The starting design was a nanobody (VHH) modelled against a bacterial N-acetyltransferase domain-containing protein. All structures and outcomes described here were computed from predictions of the binding interface, and none was measured.

Target sequence: MVSTERLVIKPLNLSQLKKYTLANGSLEEELNINYITRAVSPGLKAALEYTIIPNMADMNHDYLFYTLWAIISKDTNHLIGDLCFIGEPNEEGAIEIGYGIYEMFRNKGYMREAISGMICWAGKQEKVKSIIAHTMKSNHESYALLIKNNFRKIDEMEFLYKWQVNLSSPP

Starting design: EVQLVESGGGLVQAGGSLRLSCAASGSIFSIIMMGWYRQAPGKQRVVVASILSTGIKLYSNSVKGRFTISRDNAKNTVYLQMNSLKPEDTAVYYCWLLAALGRQYWGQGTQVTVSS

In silico complex, binder last:
């Protein structure tokens, strides 16, 4: 569990992840947080069904690098978004991060703060040396989040930029 | 490792349709994007269509409205439905997969020839 100034960022276990997907308030009841009507986007639903949940079922995986981390606002006690890592560190110590925030909570610095908290968490993991992110070239909002967290663009593909932040650098 | 196998290419008359398939096998965790590139004779390989793991679909301008990308996640298979084919669509079509950390995989290619 990661705590920031305004956020609690909690890794979901398999049971909680299934409740997250139902989007019926059962996760919020278990976590003792306020319910707000939410939908799991078609893209996130596909990622949960075909990638995240199957990877969680593999007992050889460190679930912290495969599950969804729920982002909870301390101010409103609501679930406001999520993030995940996409696998355990490779031999060079790199992990990848994906994230999303619900539209009504955008433009309040929450995702920037969440990513900053996760960078701090990742820096405490012995085998993690860097974090990779991919962004759509058209997603200008995501650039600002990454730049403000000291990611630098390291590669370019047709539709995507590849970004990196090194965790071995001193603050 | 990941292997990509394309099928569905062939010869078709202008205005016709083809459906390409690409099956992914092997250690296929952490897929960011799958898609199709094509290479016409004497030209560079260029993107045709892509689908993100989130379901977002992206198309080059030359194929928008004519081609549809889709994915069967249970089979780890991506499809390209190609309608209203034109002679300029003639190319070798390559399946492409982007895995986490930017690792890329390519299929062997399948020939599509559009006669007029």
């Amino acid at each position: 569990m990661v705590s920031t100034e305004r956020l609690v960022i909690k890794p979901l276990n398999l049971s909680q992840l299934k409740k997250y997907t139902l989007a019926n308030g059962s996760l919020e009841e278990e976590l003792n947080i306020n319910y707000i009507t939410r939908a799991v986007s078609p893209g996130l639903k596909a990622a949960l069904e075909y990638t995240i949940i199957p990877n969680m079922a593999d007992m050889n995986h460190d679930y912290l690098f495969y599950t969804l981390w729920a982002i909870i606002s301390k101010d409103t006690n609501h679930l406001i978004g999520d993030l995940c890592f996409i696998g355990e560190p490779n031999e060079e110590g790199a992990i990848e991060i994906g994230y999303g925030i619900y539209e009504m909570f955008r433009n309040k610095g929450y995702m920037r703060e969440a990513i900053s908290g996760m960078i701090c968490w990742a820096g405490k993991q012995e085998k993690v040396k860097s974090i990779i992110a991919h962004t759509m070239k058209s997603n200008h909002e995501s650039y600002a989040l990454l730049i403000k967290n000291n990611f630098r663009k390291i590669d370019e593909m047709e539709f995507l930029y590849k970004w990196q932040v090194n965790l071995s650098s001193p603050p | 490792e990941v292997q990509l196998v394309e099928s569905g290419g062939g010869l078709v008359q202008a205005g016709g349709s083809l459906r390409l398939s690409c099956a992914a096998s092997g250690s296929i965790f952490s897929i960011i994007m799958m898609g199709w590139y094509r290479q016409a004779p004497g030209k560079q390989r260029v993107v045709v269509a892509s689908i993100l793991s989130t379901g977002i679909k992206l198309y080059s301008n030359s194929v928008k409205g004519r081609f549809t990308i889709s994915r069967d996640n249970a089979k780890n298979t991506v499809y390209l439905q190609m309608n209203s084919l034109k002679p300029e669509d003639t190319a070798v079509y390559y399946c492409w997969l982007l895995a986490a950390l930017g690792r890329q995989y390519w299929g062997q290619g399948t020939q599509v020839t559009v006669s007029s």

Numbering runs sequentially along each chain, without an antibody scheme, and residues belong to the binder unless marked as the target's.

In CDR3, Leu101 nestled among target Asn90, Ala94, Ile95, Glu96 and Ile132, its backbone hydrogen-bonded to target Glu96 and Lys162. CDR2 covered target Met136 and Phe159, while Ile32 of CDR1 met target His134. The framework also took part, with Val47 against target Glu158 and Phe159, and Asn73 and Ala74 against target Tyr50.

## Design 1: I31T

Ile31, in CDR1, had no stable contact with the target. Against the starting design, I31T was predicted to bind more strongly, and it became the working design.

Thr31 made no stable contact either, although Ala100 now reached target Glu96. A subtle shift of the loops is possible, but the contacts at position 31 do not explain the gain.

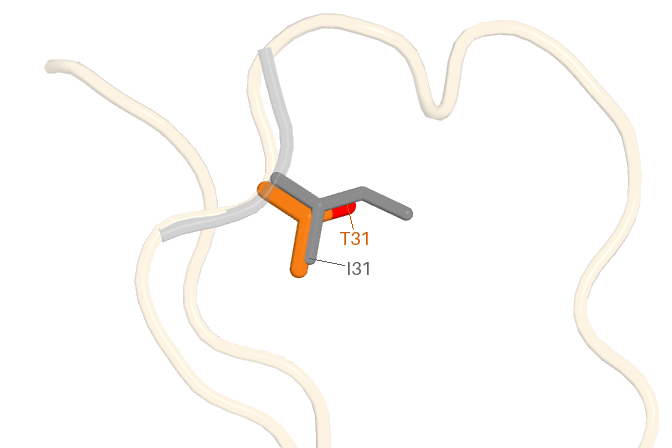
I31T, with the old side chain gray and the new one orange; target residues, blue in close-ups, are too distant to appear here. These views use one predicted model apiece and draw its polar contacts as dashes; some don't hold up in repeat predictions, and the text doesn't count them.

## Design 2: L52M, K57T

In CDR2, Leu52 rested on target Met136, while Lys57 had no lasting partner. Introduced together, L52M and K57T were neutral for predicted binding and were not kept.

Met52 still met target Met136, and Thr57 stayed free. One hydrophobic side chain apparently stood in for another.

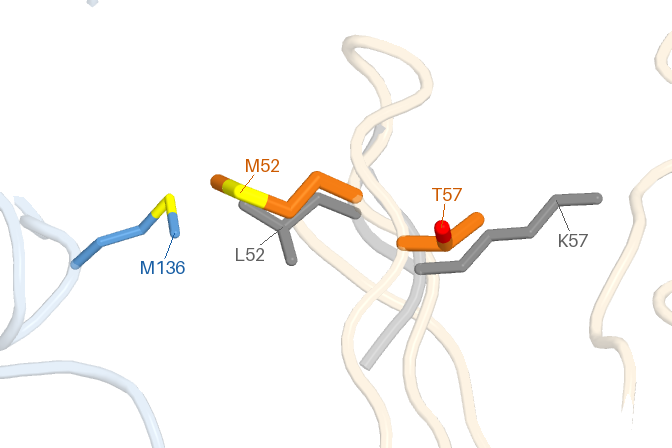
L52M and K57T, shown with target Met136.

## Design 3: T54F, L58V, L98D, Q104Y

In CDR2, Thr54 grazed target Gly43 and Leu58 covered target Met136 and Phe159. In CDR3, Leu98 leaned on target Met157, which Gln104 only brushed. Think of these four mutations as a large downgrade to predicted binding. They were discarded.

The binder could not be placed reliably, so there were no new contacts to read. A charged aspartate beside a methionine may have been costly, but no mutation can be singled out.

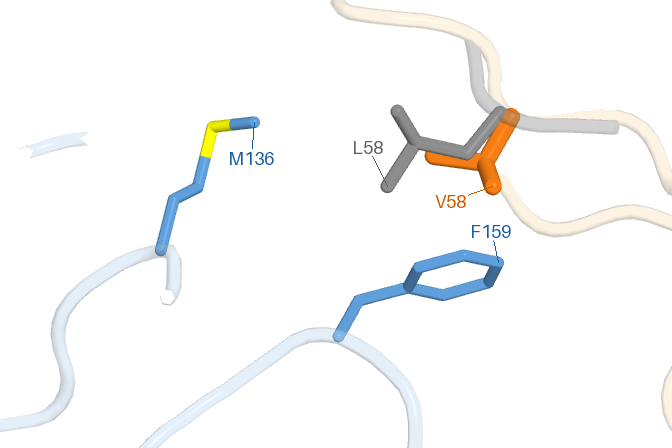
L58V laid onto the working design's pose, with target Met136 and Phe159.

## Design 4: M33A, L52M, T54F, I56E

Met33, in CDR1, touched target Leu160. Leu52 and Ile56 of CDR2 shared target Met136, and Thr54 skimmed target Gly43. Compared with the working design, this combination was stronger in predicted binding, and all four mutations were carried forward.

Phe54 lay against target Leu44 and Ala47, a nonpolar helical surface suited to an aromatic ring. Ala33 gave up target Leu160, but Met52 reached it, and both Met52 and Glu56 touched target Met136. Elsewhere, Ile32 gained target Glu96, Asn73 target Ala46, and Leu98 target His134. Broader packing probably helped, though the credit belongs to the set.

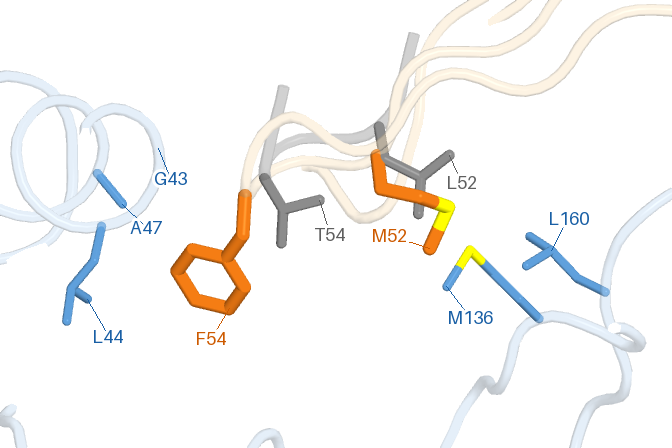
T54F and L52M, with target Gly43, Leu44, Ala47, Met136 and Leu160.

## Design 5: A33V, F54V, E56S, L58P

Ala33 had no steady partner, Phe54 covered target Leu44 and Ala47, and Glu56 and Leu58 met target Met136, with Leu58 also on target Phe159. In this binder, the four mutations were a severe setback for modelled binding and were dropped.

No trustworthy arrangement of the complex emerged. Valine has less reach than phenylalanine, and proline can disrupt a strand, so either might have contributed.

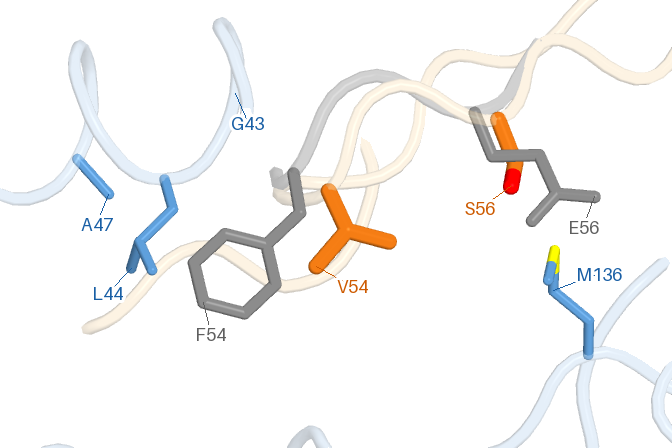
F54V and E56S laid onto the working design's pose, with target Gly43, Leu44, Ala47 and Met136.

## Design 6: I32L

Ile32 sat against target Glu96 and His134. Think of I32L as a neutral mutation for predicted binding. The working design kept isoleucine.

Leu32 held the same partners, as might be expected of an isomer. Leu98 slipped off target His134 at no evident cost.

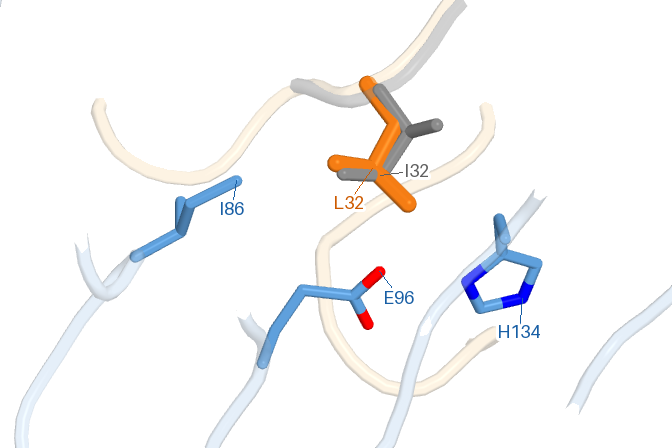
I32L, with target Ile86, Glu96 and His134.

## Design 7: A100S, G102F

In CDR3, Ala100 rested on target Ile86, and Gly102 lay just within reach of target Glu96, His134 and Lys162. Relative to the working design, the pair was computed to bind far more weakly and was set aside.

Ser100 touched target Ile86 and Glu96. Phe102 spread across target His134, Asp155 to Met157 and Leu160 to Lys162. However, Leu101 lost its backbone hydrogen bond to target Lys162, and Leu98 left target His134. The ring may have crowded the loop, though the serine was not tested separately. Extra contacts need not mean a better fit.

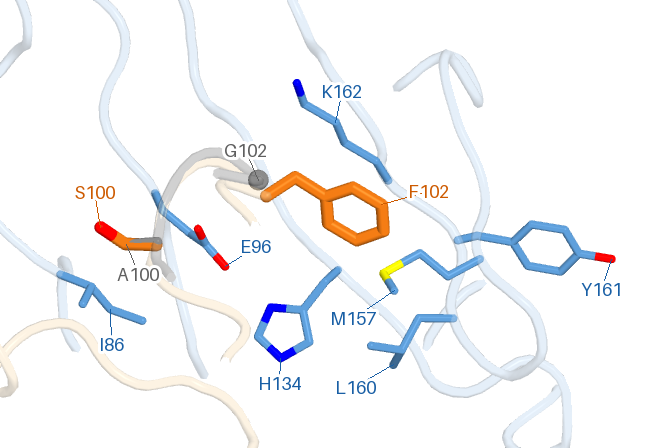
G102F and A100S, with target Ile86, Glu96, His134, Met157, Leu160, Tyr161 and Lys162.

## Design 8: S53Q, L58A

In CDR2, Ser53 brushed target Gly43, and Leu58 lay on target Met136 and Phe159. Introduced into this binder, S53Q and L58A improved predicted binding, and both joined the working design.

Ala58 kept both partners despite its size, while Gln53 lightly touched target Gly43, Ala47 and Ile86. Less bulk at 58 or longer reach at 53 may have improved the seating, but the contacts do not settle which.

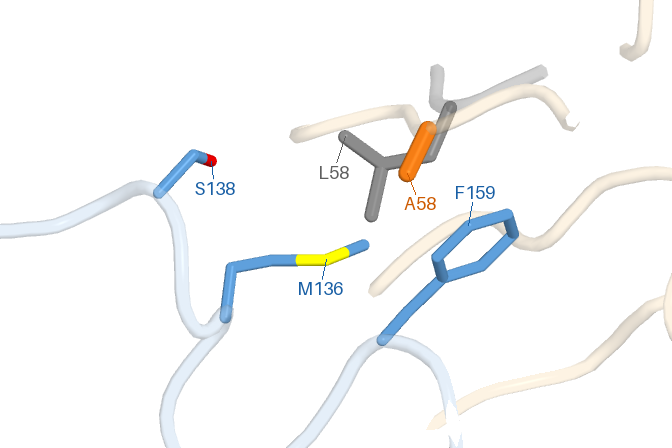
L58A, with target Met136, Ser138 and Phe159.

## Design 9: I32L, F54Y, A58L, A99G

Ile32 now met target Ile86, Glu96 and His134. Phe54 covered target Leu44 and Ala47, Ala58 touched target Met136 and Phe159, and Ala99 of CDR3 had no firm contact. This set amounted to a downgrade in modelled binding and was not retained.

Tyr54 added target Gly43, Leu58 kept the same partners, and Gly99 remained free. However, Leu32 lost target Ile86, Leu98 target His134, and Ala100 target Glu96. Glycine may have loosened CDR3, or renewed bulk at 58 may have shifted the binder.

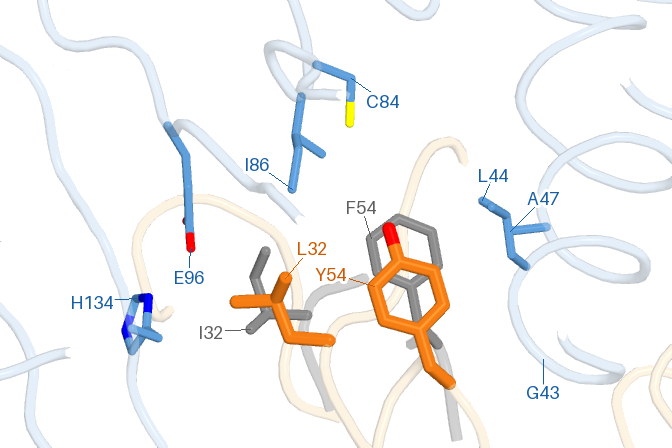
F54Y and I32L, with target Gly43, Leu44, Ala47, Ile86, Glu96 and His134.

## Design 10: M52F, E56I, K57T, A58L

All four CDR2 residues bordered target Met136, Lys57 only faintly. Met52 also reached target Leu160, and Ala58 target Phe159. Against the working design, this variant was weaker in predicted binding and was left behind.

Phe52 added target Phe159, Ile56 and Leu58 preserved the existing contacts, and Thr57 made none. Ser30 gained target Ile86, while Ala100 lost target Glu96. This patch may have had little room for more hydrophobic bulk.

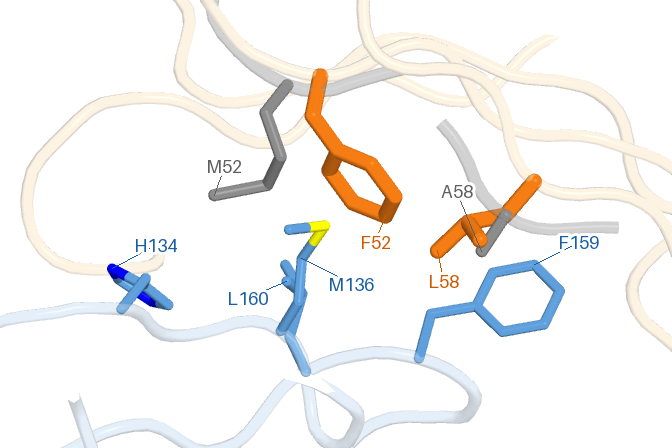
M52F and A58L, with target His134, Met136, Phe159 and Leu160.

## Design 11: S30I, I32L, G55F, L98G

Ser30 of CDR1 grazed target Ile86, and Gly55 of CDR2 target Gly43. Ile32 met target Ile86, Glu96 and His134, while Leu98 bridged target His134 and Met157. Together, these mutations were a major setback for predicted binding and were rejected.

Ile30 settled on target Ile86, Phe55 on target Pro42 and Gly43, and framework Tyr37 and Trp96 around target Phe159. Yet Gly98 scarcely reached target Met157, Leu32 lost target Ile86, Phe29 left target Asn55, and Ala58 lost both partners. The binder seems to have shifted into a poorer fit.

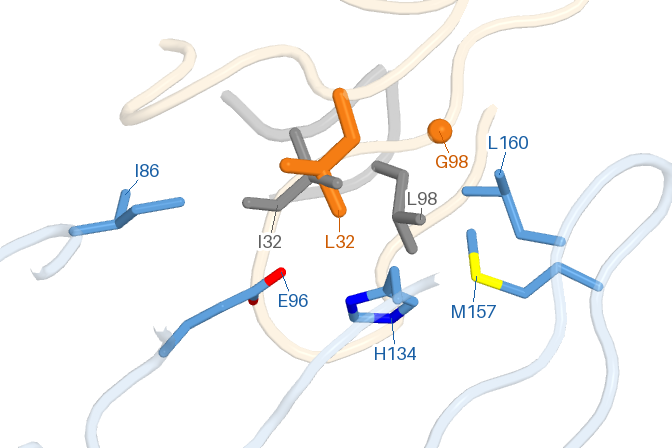
I32L and L98G, with target Ile86, Glu96, His134, Met157 and Leu160.

## Design 12: M34R

Met34, in CDR1, made no persistent target contact. Think of M34R as neutral for computed binding. It was not adopted.

Arg34 also stayed out of the interface. This position usually faces a nanobody's core, so a charge there could harm folding even with the interface unchanged.

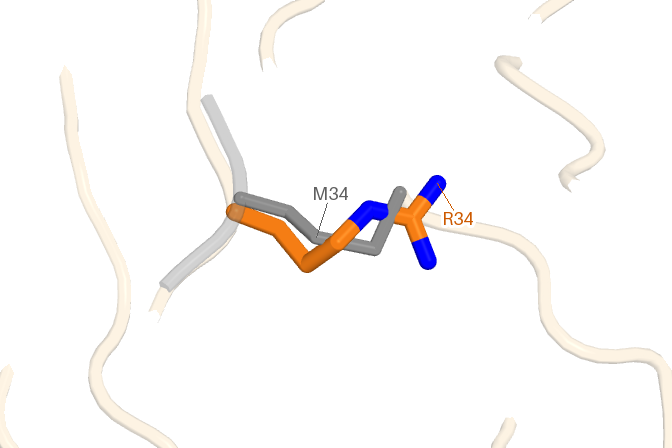
M34R, with no target residue near enough to draw.

## Design 13: F29D

Phe29, in CDR1, lay against target Thr51, Asn55 and Tyr66. F29D and the working design were equivalent in predicted binding, and phenylalanine stayed.

Asp29 made no stable contact, and Ala100 lost target Ile86 and Glu96. These contacts apparently contributed little overall.

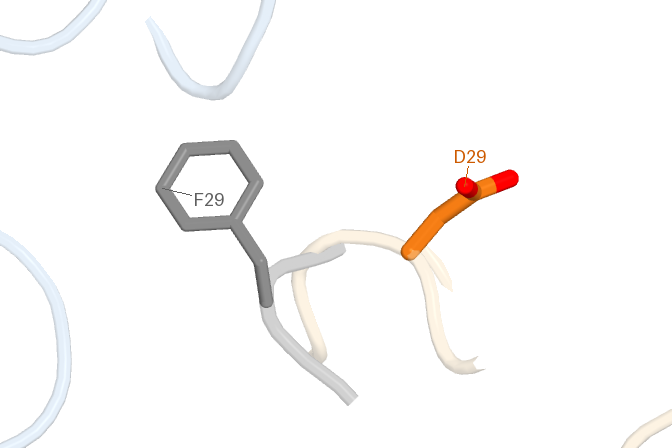
F29D, with the old binder laid onto the new pose and no target residue near enough to draw.

## Design 14: F29T, L101Y

Phe29 touched target Thr51, Asn55 and Tyr66, while Leu101 sat among target Asn90, Ala94, Ile95, Glu96 and Ile132. Introduced as a pair, F29T and L101Y set predicted binding back and were not kept.

Thr29 had no steady partner. Tyr101 retained the backbone hydrogen bonds and added one to the backbone of target Glu88, but stopped packing against target Glu96 and Ile132. Ala100 also lost its contacts. Since F29D was tolerated, a poorer fit of tyrosine is the likelier cause, although it was not tested alone.

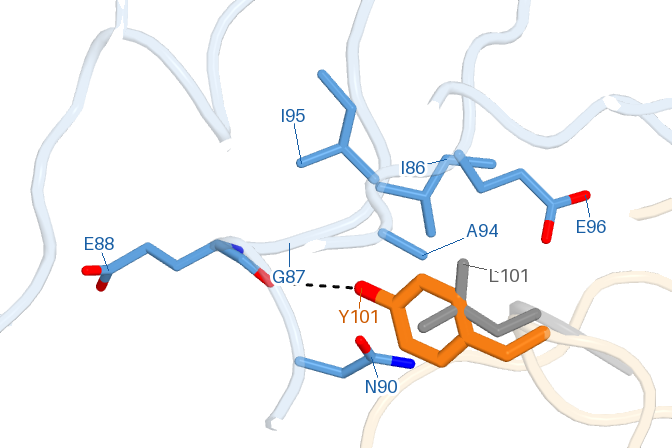
L101Y, with target Glu88, Asn90, Ala94, Ile95 and Glu96.

## Design 15: L98A

Leu98 spanned target His134 and Met157. Think of L98A as a steep downgrade to predicted binding. Leucine was retained.

Ala98 reached only target Met157, which Gln104 now also contacted. Design 6 had lost the contact with target His134 harmlessly, so leucine's value probably lay in filling space or supporting CDR3. That would also fit the poor predictions for designs carrying aspartate or glycine here.

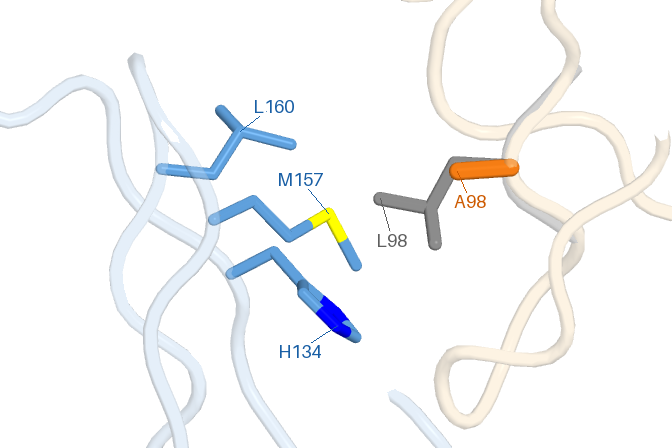
L98A, with target His134, Met157 and Leu160.

## Design 16: F29I

Phe29 still rested on target Thr51, Asn55 and Tyr66. Compared with the working design, F29I was predicted to bind about equally well and was not carried forward.

Ile29 found no lasting partner, and Ala100 lost target Glu96, again suggesting that the ring at 29 was dispensable.

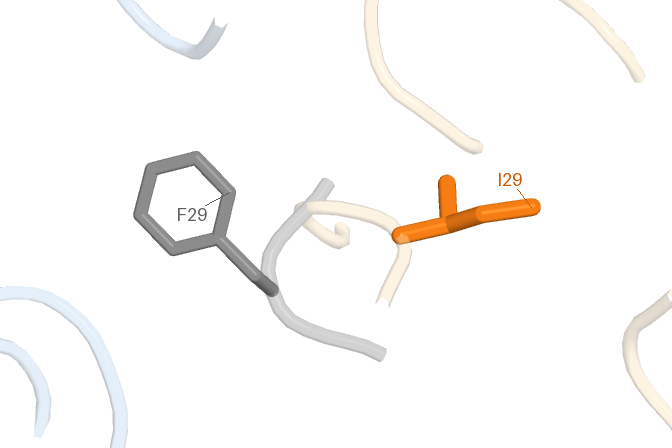
F29I, with the old binder laid onto the new pose and no target residue near enough to draw.

## What the predictions favored

The best overall was design 8, which carried I31T, M33A, L52M, S53Q, T54F, I56E and L58A. Its interface was modelled with confidence, and its predicted binding was far stronger than at the start.

Final design: EVQLVESGGGLVQAGGSLRLSCAASGSIFSTIAMGWYRQAPGKQRVVVASIMQFGEKAYSNSVKGRFTISRDNAKNTVYLQMNSLKPEDTAVYYCWLLAALGRQYWGQGTQVTVSS

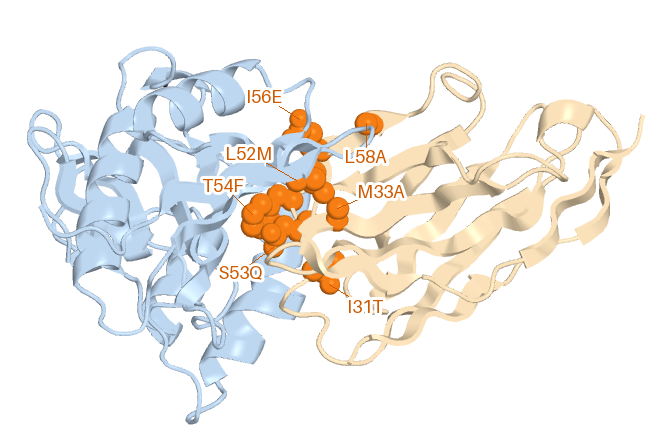
The final complex, with the target pale blue, the binder pale orange and the side chains that differ from the start as orange spheres.

Against this target, the predictions favored a CDR3 built around two leucines. The clearest evidence was for Leu98, beside target His134 and Met157. Leu101 supplied close packing and backbone hydrogen bonds to target Glu96 and Lys162, with small residues on either side of it.

In CDR2, the favored combination placed Phe54 on target Leu44 and Ala47, flexible Met52 across target Met136 and Leu160, and small Ala58 by target Phe159, alongside Gln53 and Glu56. These arrived in groups, so their individual worth is uncertain. In CDR1, threonine was preferred to isoleucine at 31, isoleucine or leucine served at 32, and position 29 tolerated very different side chains.

The predictions argued against shrinking Leu98, and against combinations that put aromatic rings at 101 or 102, added bulk around target Met136, or paired a smaller residue at 54 with proline at 58.